# A nanobody interface with ribosomal protein uS17

Small ribosomal subunit protein uS17 from Planctomycetota presents a chemically mixed surface, where long, charged side chains lie among nonpolar ones. A binder has to cover nonpolar carbon without stripping water from charges and backbone groups that it cannot then satisfy. Here the binder is a nanobody (VHH), and each design is compared with the reference, the best design so far. All structures and changes in binding are predictions of a computational model, not experimental observations.

Target sequence: MPKRVVSGIVTSDKMSKTRRVEIARLVKHPKYKKYIKQRTVCYAHDENNESGAGDRVEIVESEPLSKLKRWRLVRVIEKSTEVDVAALRAARKGDTQAENEAIEAAHVGEPAAETETPAEA

Starting nanobody sequence: QVQLQESGGGLVQAGGSLRLSCAKSGRTSGILFMGWFRQAPGKEREFVAAIDWDGGITNYADSVKGRFTILRDKGMNTAYLQMNSLEPEDTAVYYCAADRFWDSLDDFNGFWGQGTQVTVSS

Numbering is sequential along each chain and follows no antibody scheme. All mutations are in the binder.

## The CDR loops and the target surface

The first design mutates Ser29 to Phe in CDR1. The starting nanobody cannot be placed reliably on the target, so the serine has no known partners. The design scores about level with the reference. Its placement is also uncertain, and Ser29 stays.

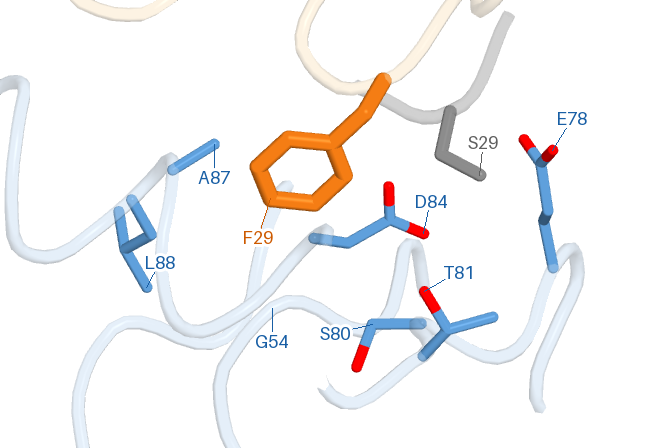
Ser29 to Phe, with the old side chain in gray, the new one in orange and target residues, including Glu78 and Asp84, in blue. Throughout, dashed lines are the polar contacts of just the one model drawn; only those that persist from model to model count as bonds in the text.

In CDR3, Phe101 to Trp is combined with Trp102 to Met, again at positions without assignable contacts. This pair underperforms the reference in silico. No dependable binding geometry emerges to explain the loss or to separate the two mutations.

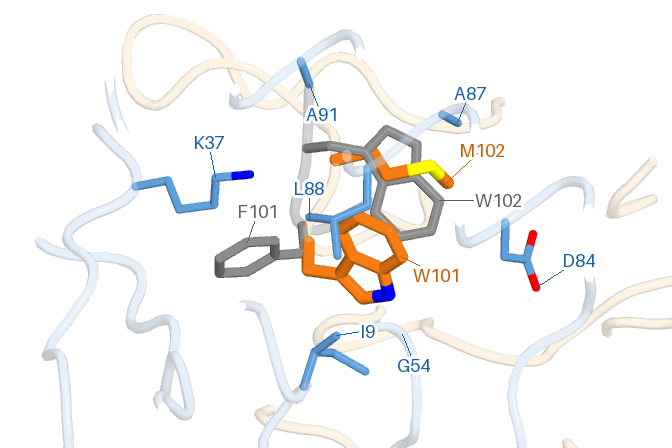
Phe101 to Trp and Trp102 to Met, with target Ile9, Lys37 and Leu88.

Gly55 to Thr adds a side chain at a CDR2 position whose partners are unresolved. The design scores about the same as the reference and is not kept. Thr55 only grazes target Ser7, probably too lightly to matter.

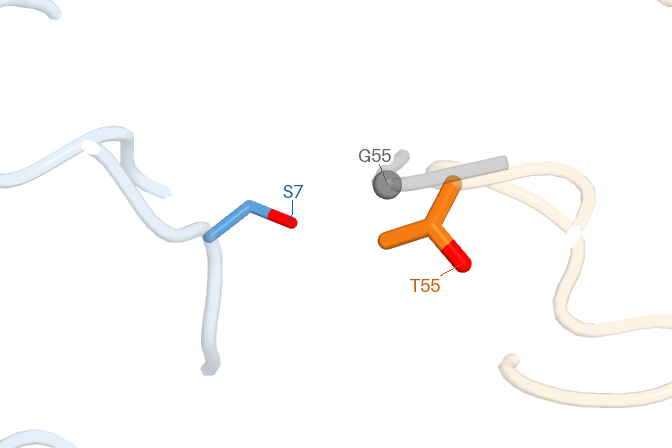
Gly55 to Thr, with target Ser7.

Phe33 to Tyr in CDR1 accompanies Ala50 to Leu in CDR2, and neither original residue has defined contacts. The result scores below the reference. Both mutations add bulk, but the complex remains too uncertain to suggest a cause.

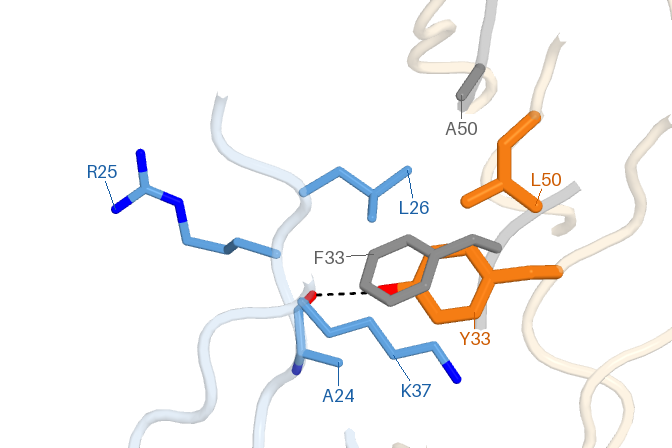
Phe33 to Tyr and Ala50 to Leu, with target Ala24, Arg25, Leu26 and Lys37.

Trp102 to Tyr and Asp107 to Ala alter two CDR3 residues with likewise unknown partners. The design outperforms the reference in silico and replaces it. Tyr102 rests against Leu88 in a target helix, and Ala107 against Ile36 in a target strand. Removing a carboxylate beside the nonpolar isoleucine may let the loop settle, although this comparison cannot divide the credit.

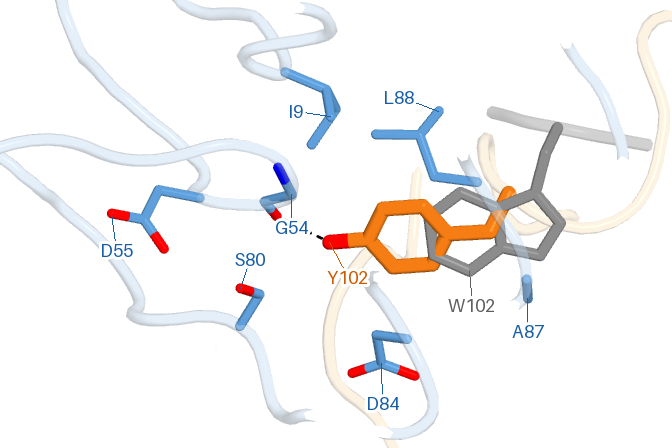
Trp102 to Tyr, with target Ile9, Asp84, Ala87 and Leu88.

## CDR1 and CDR2 contacts

Ser29 to Val replaces a residue that lies against target Glu78 and hydrogen-bonds to target Asp84. The design scores on a par with the reference, which stands. Val29 touches both residues without the hydrogen bond, suggesting that this bond is dispensable.

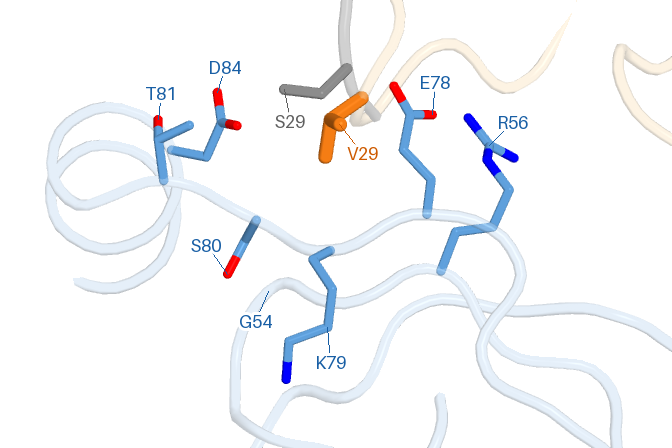
Ser29 to Val, with target Arg56, Glu78 and Asp84.

The next design pairs Ser29 to Met with Arg27 to Gly. The serine has the contacts just described, while the arginine hydrogen-bonds to Thr81, touches Val83 and forms a salt bridge with Asp84 on the target. The design scores neither clearly above nor below the reference and is set aside. Gly27 has no lasting contact, Met29 meets target Glu78, and the nanobody shifts, with its Phe101 now against target Arg39. That gain may offset the losses.

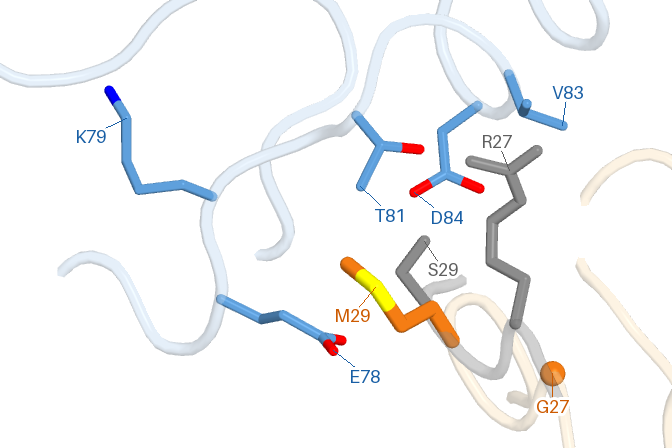
Ser29 to Met and Arg27 to Gly, with target Glu78, Thr81, Val83 and Asp84.

Gly55 to Gln revisits a position that makes no persistent contact in the reference. This design scores above the reference and is carried forward. Gln55 lies against target Val6, while binder Asp54 gains contact with target Ser7 and binder Phe101 with target Arg39. Glutamine probably spans a gap that threonine hardly bridges, though threonine was tested in a different background.

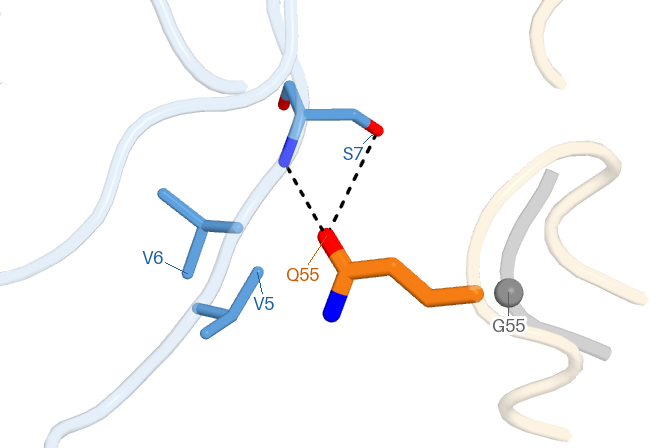
Gly55 to Gln, with target Val5, Val6 and Ser7.

Arg27 to Glu and Gly30 to Glu place two acids in CDR1. The arginine touches target Val83 and pairs with target Asp84, and the glycine backbone hydrogen-bonds to target Glu78. In silico, the design underperforms the reference by a wide margin. It has no reliable placement, plausibly because the glutamates repel these acidic target residues. Either mutation could be responsible.

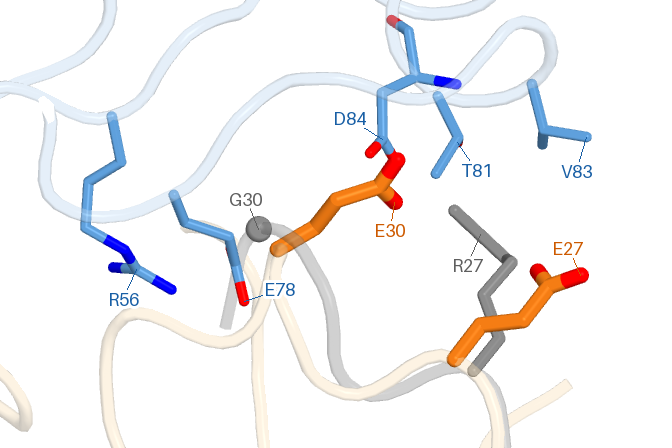
Arg27 to Glu and Gly30 to Glu laid onto the earlier design's pose, with target Glu78, Val83 and Asp84.

## CDR3 along the target's strands

Phe101 to Thr exchanges an aromatic ring for a small, polar side chain. On the target, the phenylalanine contacts Ile9, Thr11, Glu22 and Arg39, and its backbone hydrogen-bonds to Arg39. This single mutation scores far below the reference. The complex is no longer well defined, suggesting that threonine is too short or too polar to cover the patch around target Ile9.

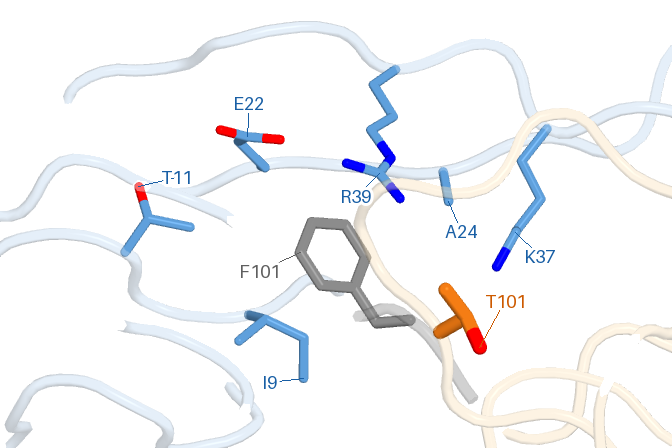
Phe101 to Thr laid onto the earlier design's pose, with target Ile9, Thr11, Glu22 and Arg39.

Phe101 to Val changes the same residue, together with Ala107 to Met. The alanine sits against target Tyr35 and Ile36 and shares a main-chain hydrogen bond with Tyr35. The combination scores below the reference. Val101 retains only target Ile9, while Met107 touches target Leu26 and Tyr35 but lacks the hydrogen bond. Valine may be too short, or methionine too large for the backbones to meet.

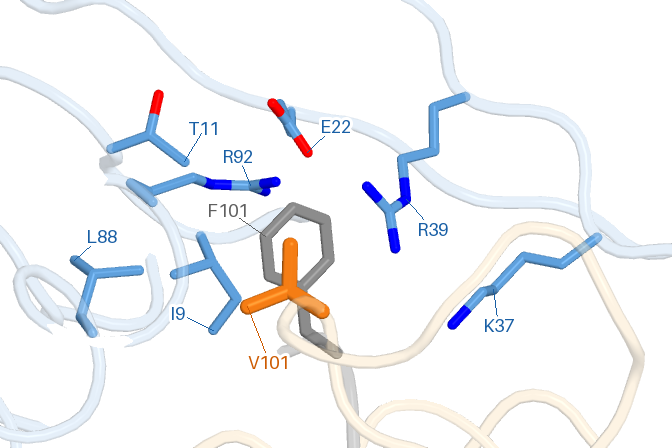
Phe101 to Val, with target Ile9, Thr11, Glu22 and Arg39.

Gly30 to Leu and Ser104 to Pro replace residues whose backbones hydrogen-bond to target Glu78 and Lys37, respectively. Together they outperform the reference in silico, and both are kept. Leu30 lies against target Ile9 and Asp84, and binder Ser29 gains a backbone hydrogen bond to target Arg56. Pro104 only brushes target Lys37, but that lysine gains a backbone hydrogen bond from binder Asp103 and contact with binder Leu105. Meanwhile, binder Phe101 and Tyr102 lose packing against target Arg39 and Asp84, respectively. Added nonpolar contact, a stiffer CDR3 or both could explain the gain.

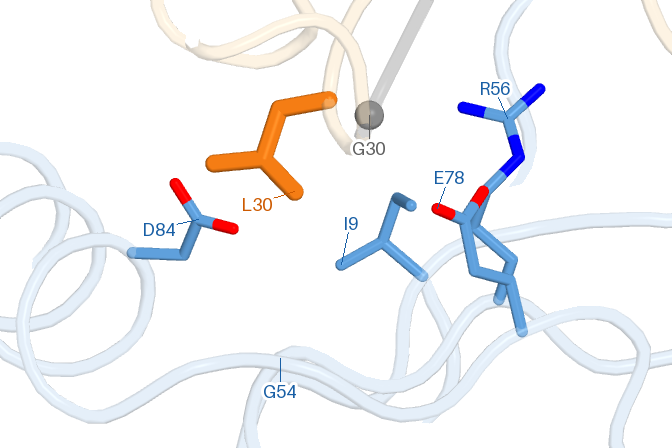
Gly30 to Leu, with target Ile9, Arg56, Glu78 and Asp84.

Asp103 to Arg reverses the charge of a residue whose backbone hydrogen-bonds to target Lys37 and Arg39. The design scores far below the reference. No trustworthy binding geometry remains. Although the aspartate's bonds involve its backbone, its charge probably suits these basic neighbors, which would repel an arginine.

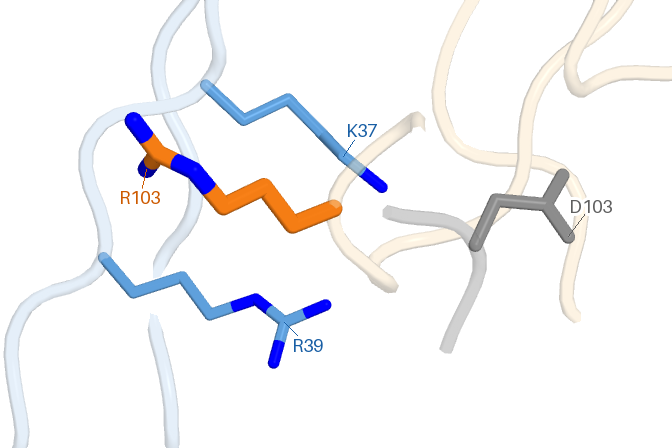
Asp103 to Arg laid onto the earlier design's pose, with target Lys37 and Arg39.

Ala107 to Asp restores the starting residue where alanine touches target Ile36 and pairs with the backbone of target Tyr35. The reversal underperforms the reference in silico. Asp107 makes no stable contact, binder Phe101 loses its backbone hydrogen bond to target Lys37, and binder Asp106 loses its salt bridge with target Lys34. New links from binder Tyr60 and Asp62 to target Tyr35 and Lys28, respectively, apparently do not compensate. This design isolates a benefit of alanine, probably because a methyl group approaches the strand more readily than a hydrated carboxylate.

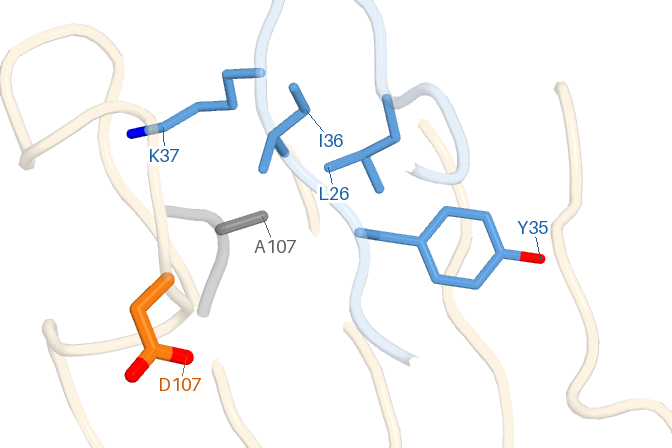
Ala107 to Asp, with target Leu26, Tyr35, Ile36 and Lys37.

## The patches around target Ile9 and Leu26

Phe33 to Tyr is now combined with Phe101 to Ile. Binder Phe33 covers target Ala24, Arg25, Leu26 and Lys37. Binder Phe101 touches target Ile9, Thr11, Glu22 and Leu88, with backbone hydrogen bonds to target Lys37 and Arg39. The pair scores far below the reference and cannot be placed with confidence. A buried hydroxyl at position 33 or branching near the backbone at 101 may be at fault, but neither is tested alone here.

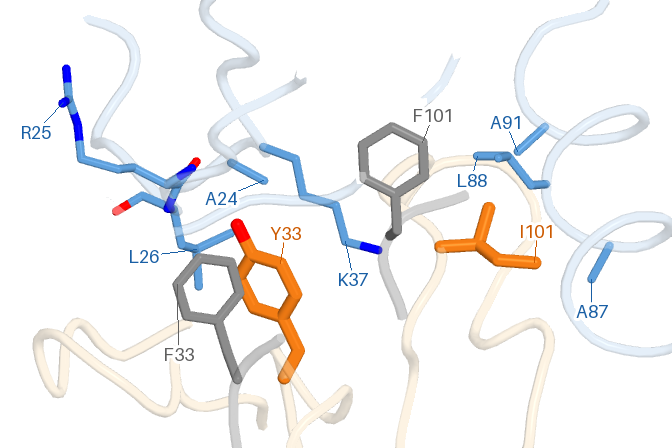
Phe101 to Ile and Phe33 to Tyr, with target Ala24, Leu26, Lys37 and Leu88.

Phe101 to Leu, made alone, puts another aliphatic residue in place of the ring and the contacts just described. The design greatly outperforms the reference in silico and succeeds it. Leu101 fits against target Ile9, Glu22 and Arg39, without the former backbone hydrogen bonds. Binder Leu30 moves from target Asp84 to Leu88, binder Ser29 settles against target Asp84, and binder Gln55 hydrogen-bonds to the backbone of target Val5. Binder Tyr102 loses contact with target Ala87, and binder Asp103 its bond to target Arg39. Leucine is smaller than phenylalanine or tryptophan and lacks the β-branch of threonine, valine and isoleucine, which may let the loops seat better. The contacts alone do not explain the size of the gain.

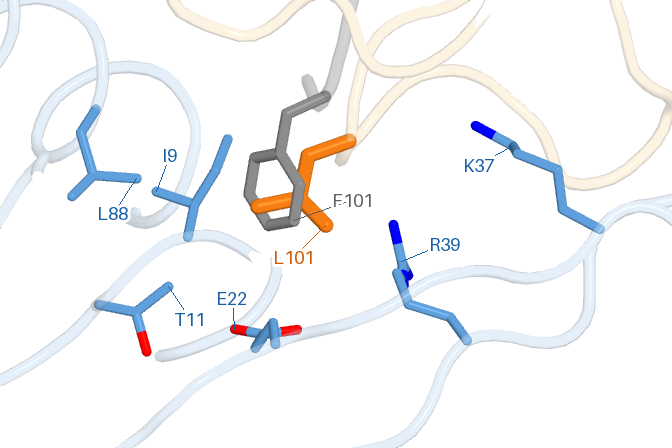
Phe101 to Leu, with target Ile9, Glu22, Arg39 and Leu88.

Phe33 to Met substitutes a flexible chain for the ring lying over target Ala24, Arg25, Leu26 and Lys37. This design scores below the reference. Met33 keeps only target Leu26 and Lys37, and binder Ala107 loses both its packing and its main-chain bond with target Tyr35. Binder Phe47 and Asn59 reach target Leu26, and binder Asp106 pairs with target Lys34, apparently without making up the difference. The flat ring probably covers this patch more fully and helps hold CDR3 in place.

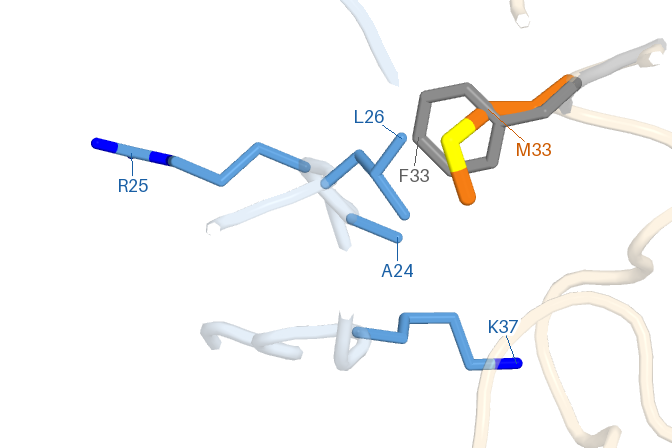
Phe33 to Met, with target Ala24, Arg25, Leu26 and Lys37.

## The whole interface

The best design overall is the one that introduces Phe101 to Leu. It also carries Gly30 to Leu, Gly55 to Gln, Trp102 to Tyr, Ser104 to Pro and Asp107 to Ala. It scores far above the starting nanobody, and its interface is predicted with confidence.

Final nanobody sequence: QVQLQESGGGLVQAGGSLRLSCAKSGRTSLILFMGWFRQAPGKEREFVAAIDWDQGITNYADSVKGRFTILRDKGMNTAYLQMNSLEPEDTAVYYCAADRLYDPLDAFNGFWGQGTQVTVSS

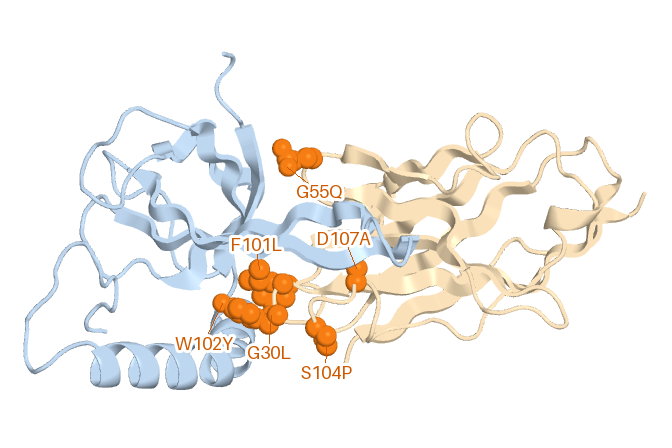
The whole final complex, with the target in pale blue, the binder in pale orange and side chains that differ from the start as orange spheres.

The predictions favor a CDR3 that pairs its backbone with a target strand, binder Leu105 with target Lys37 and binder Ala107 with target Tyr35. Single mutations support a small, uncharged alanine at binder position 107, leucine at 101 against target Ile9, phenylalanine at 33 over target Leu26, and a long, polar glutamine at 55 reaching target Val5 to Ser7. Binder Leu30 and Tyr102 engage the target helix, with Tyr102 also hydrogen-bonding to target Glu22, but these two and Pro104 are supported only by paired mutations. Acids meet the target's bases in salt bridges, binder Asp54 with target Arg56 and binder Asp99 with target Lys37. Binder position 29 tolerates varied side chains.

The predictions disfavor threonine at binder position 101, arginine at 103, aspartate at 107 and methionine at 33. With less certainty about each mutation, they also argue against valine, isoleucine or tryptophan at 101, tyrosine at 33, methionine at 107, and glutamates at 27 and 30. Overall, they favor closely fitted nonpolar side chains around the paired backbones, with charges matched to their immediate neighbors on the target.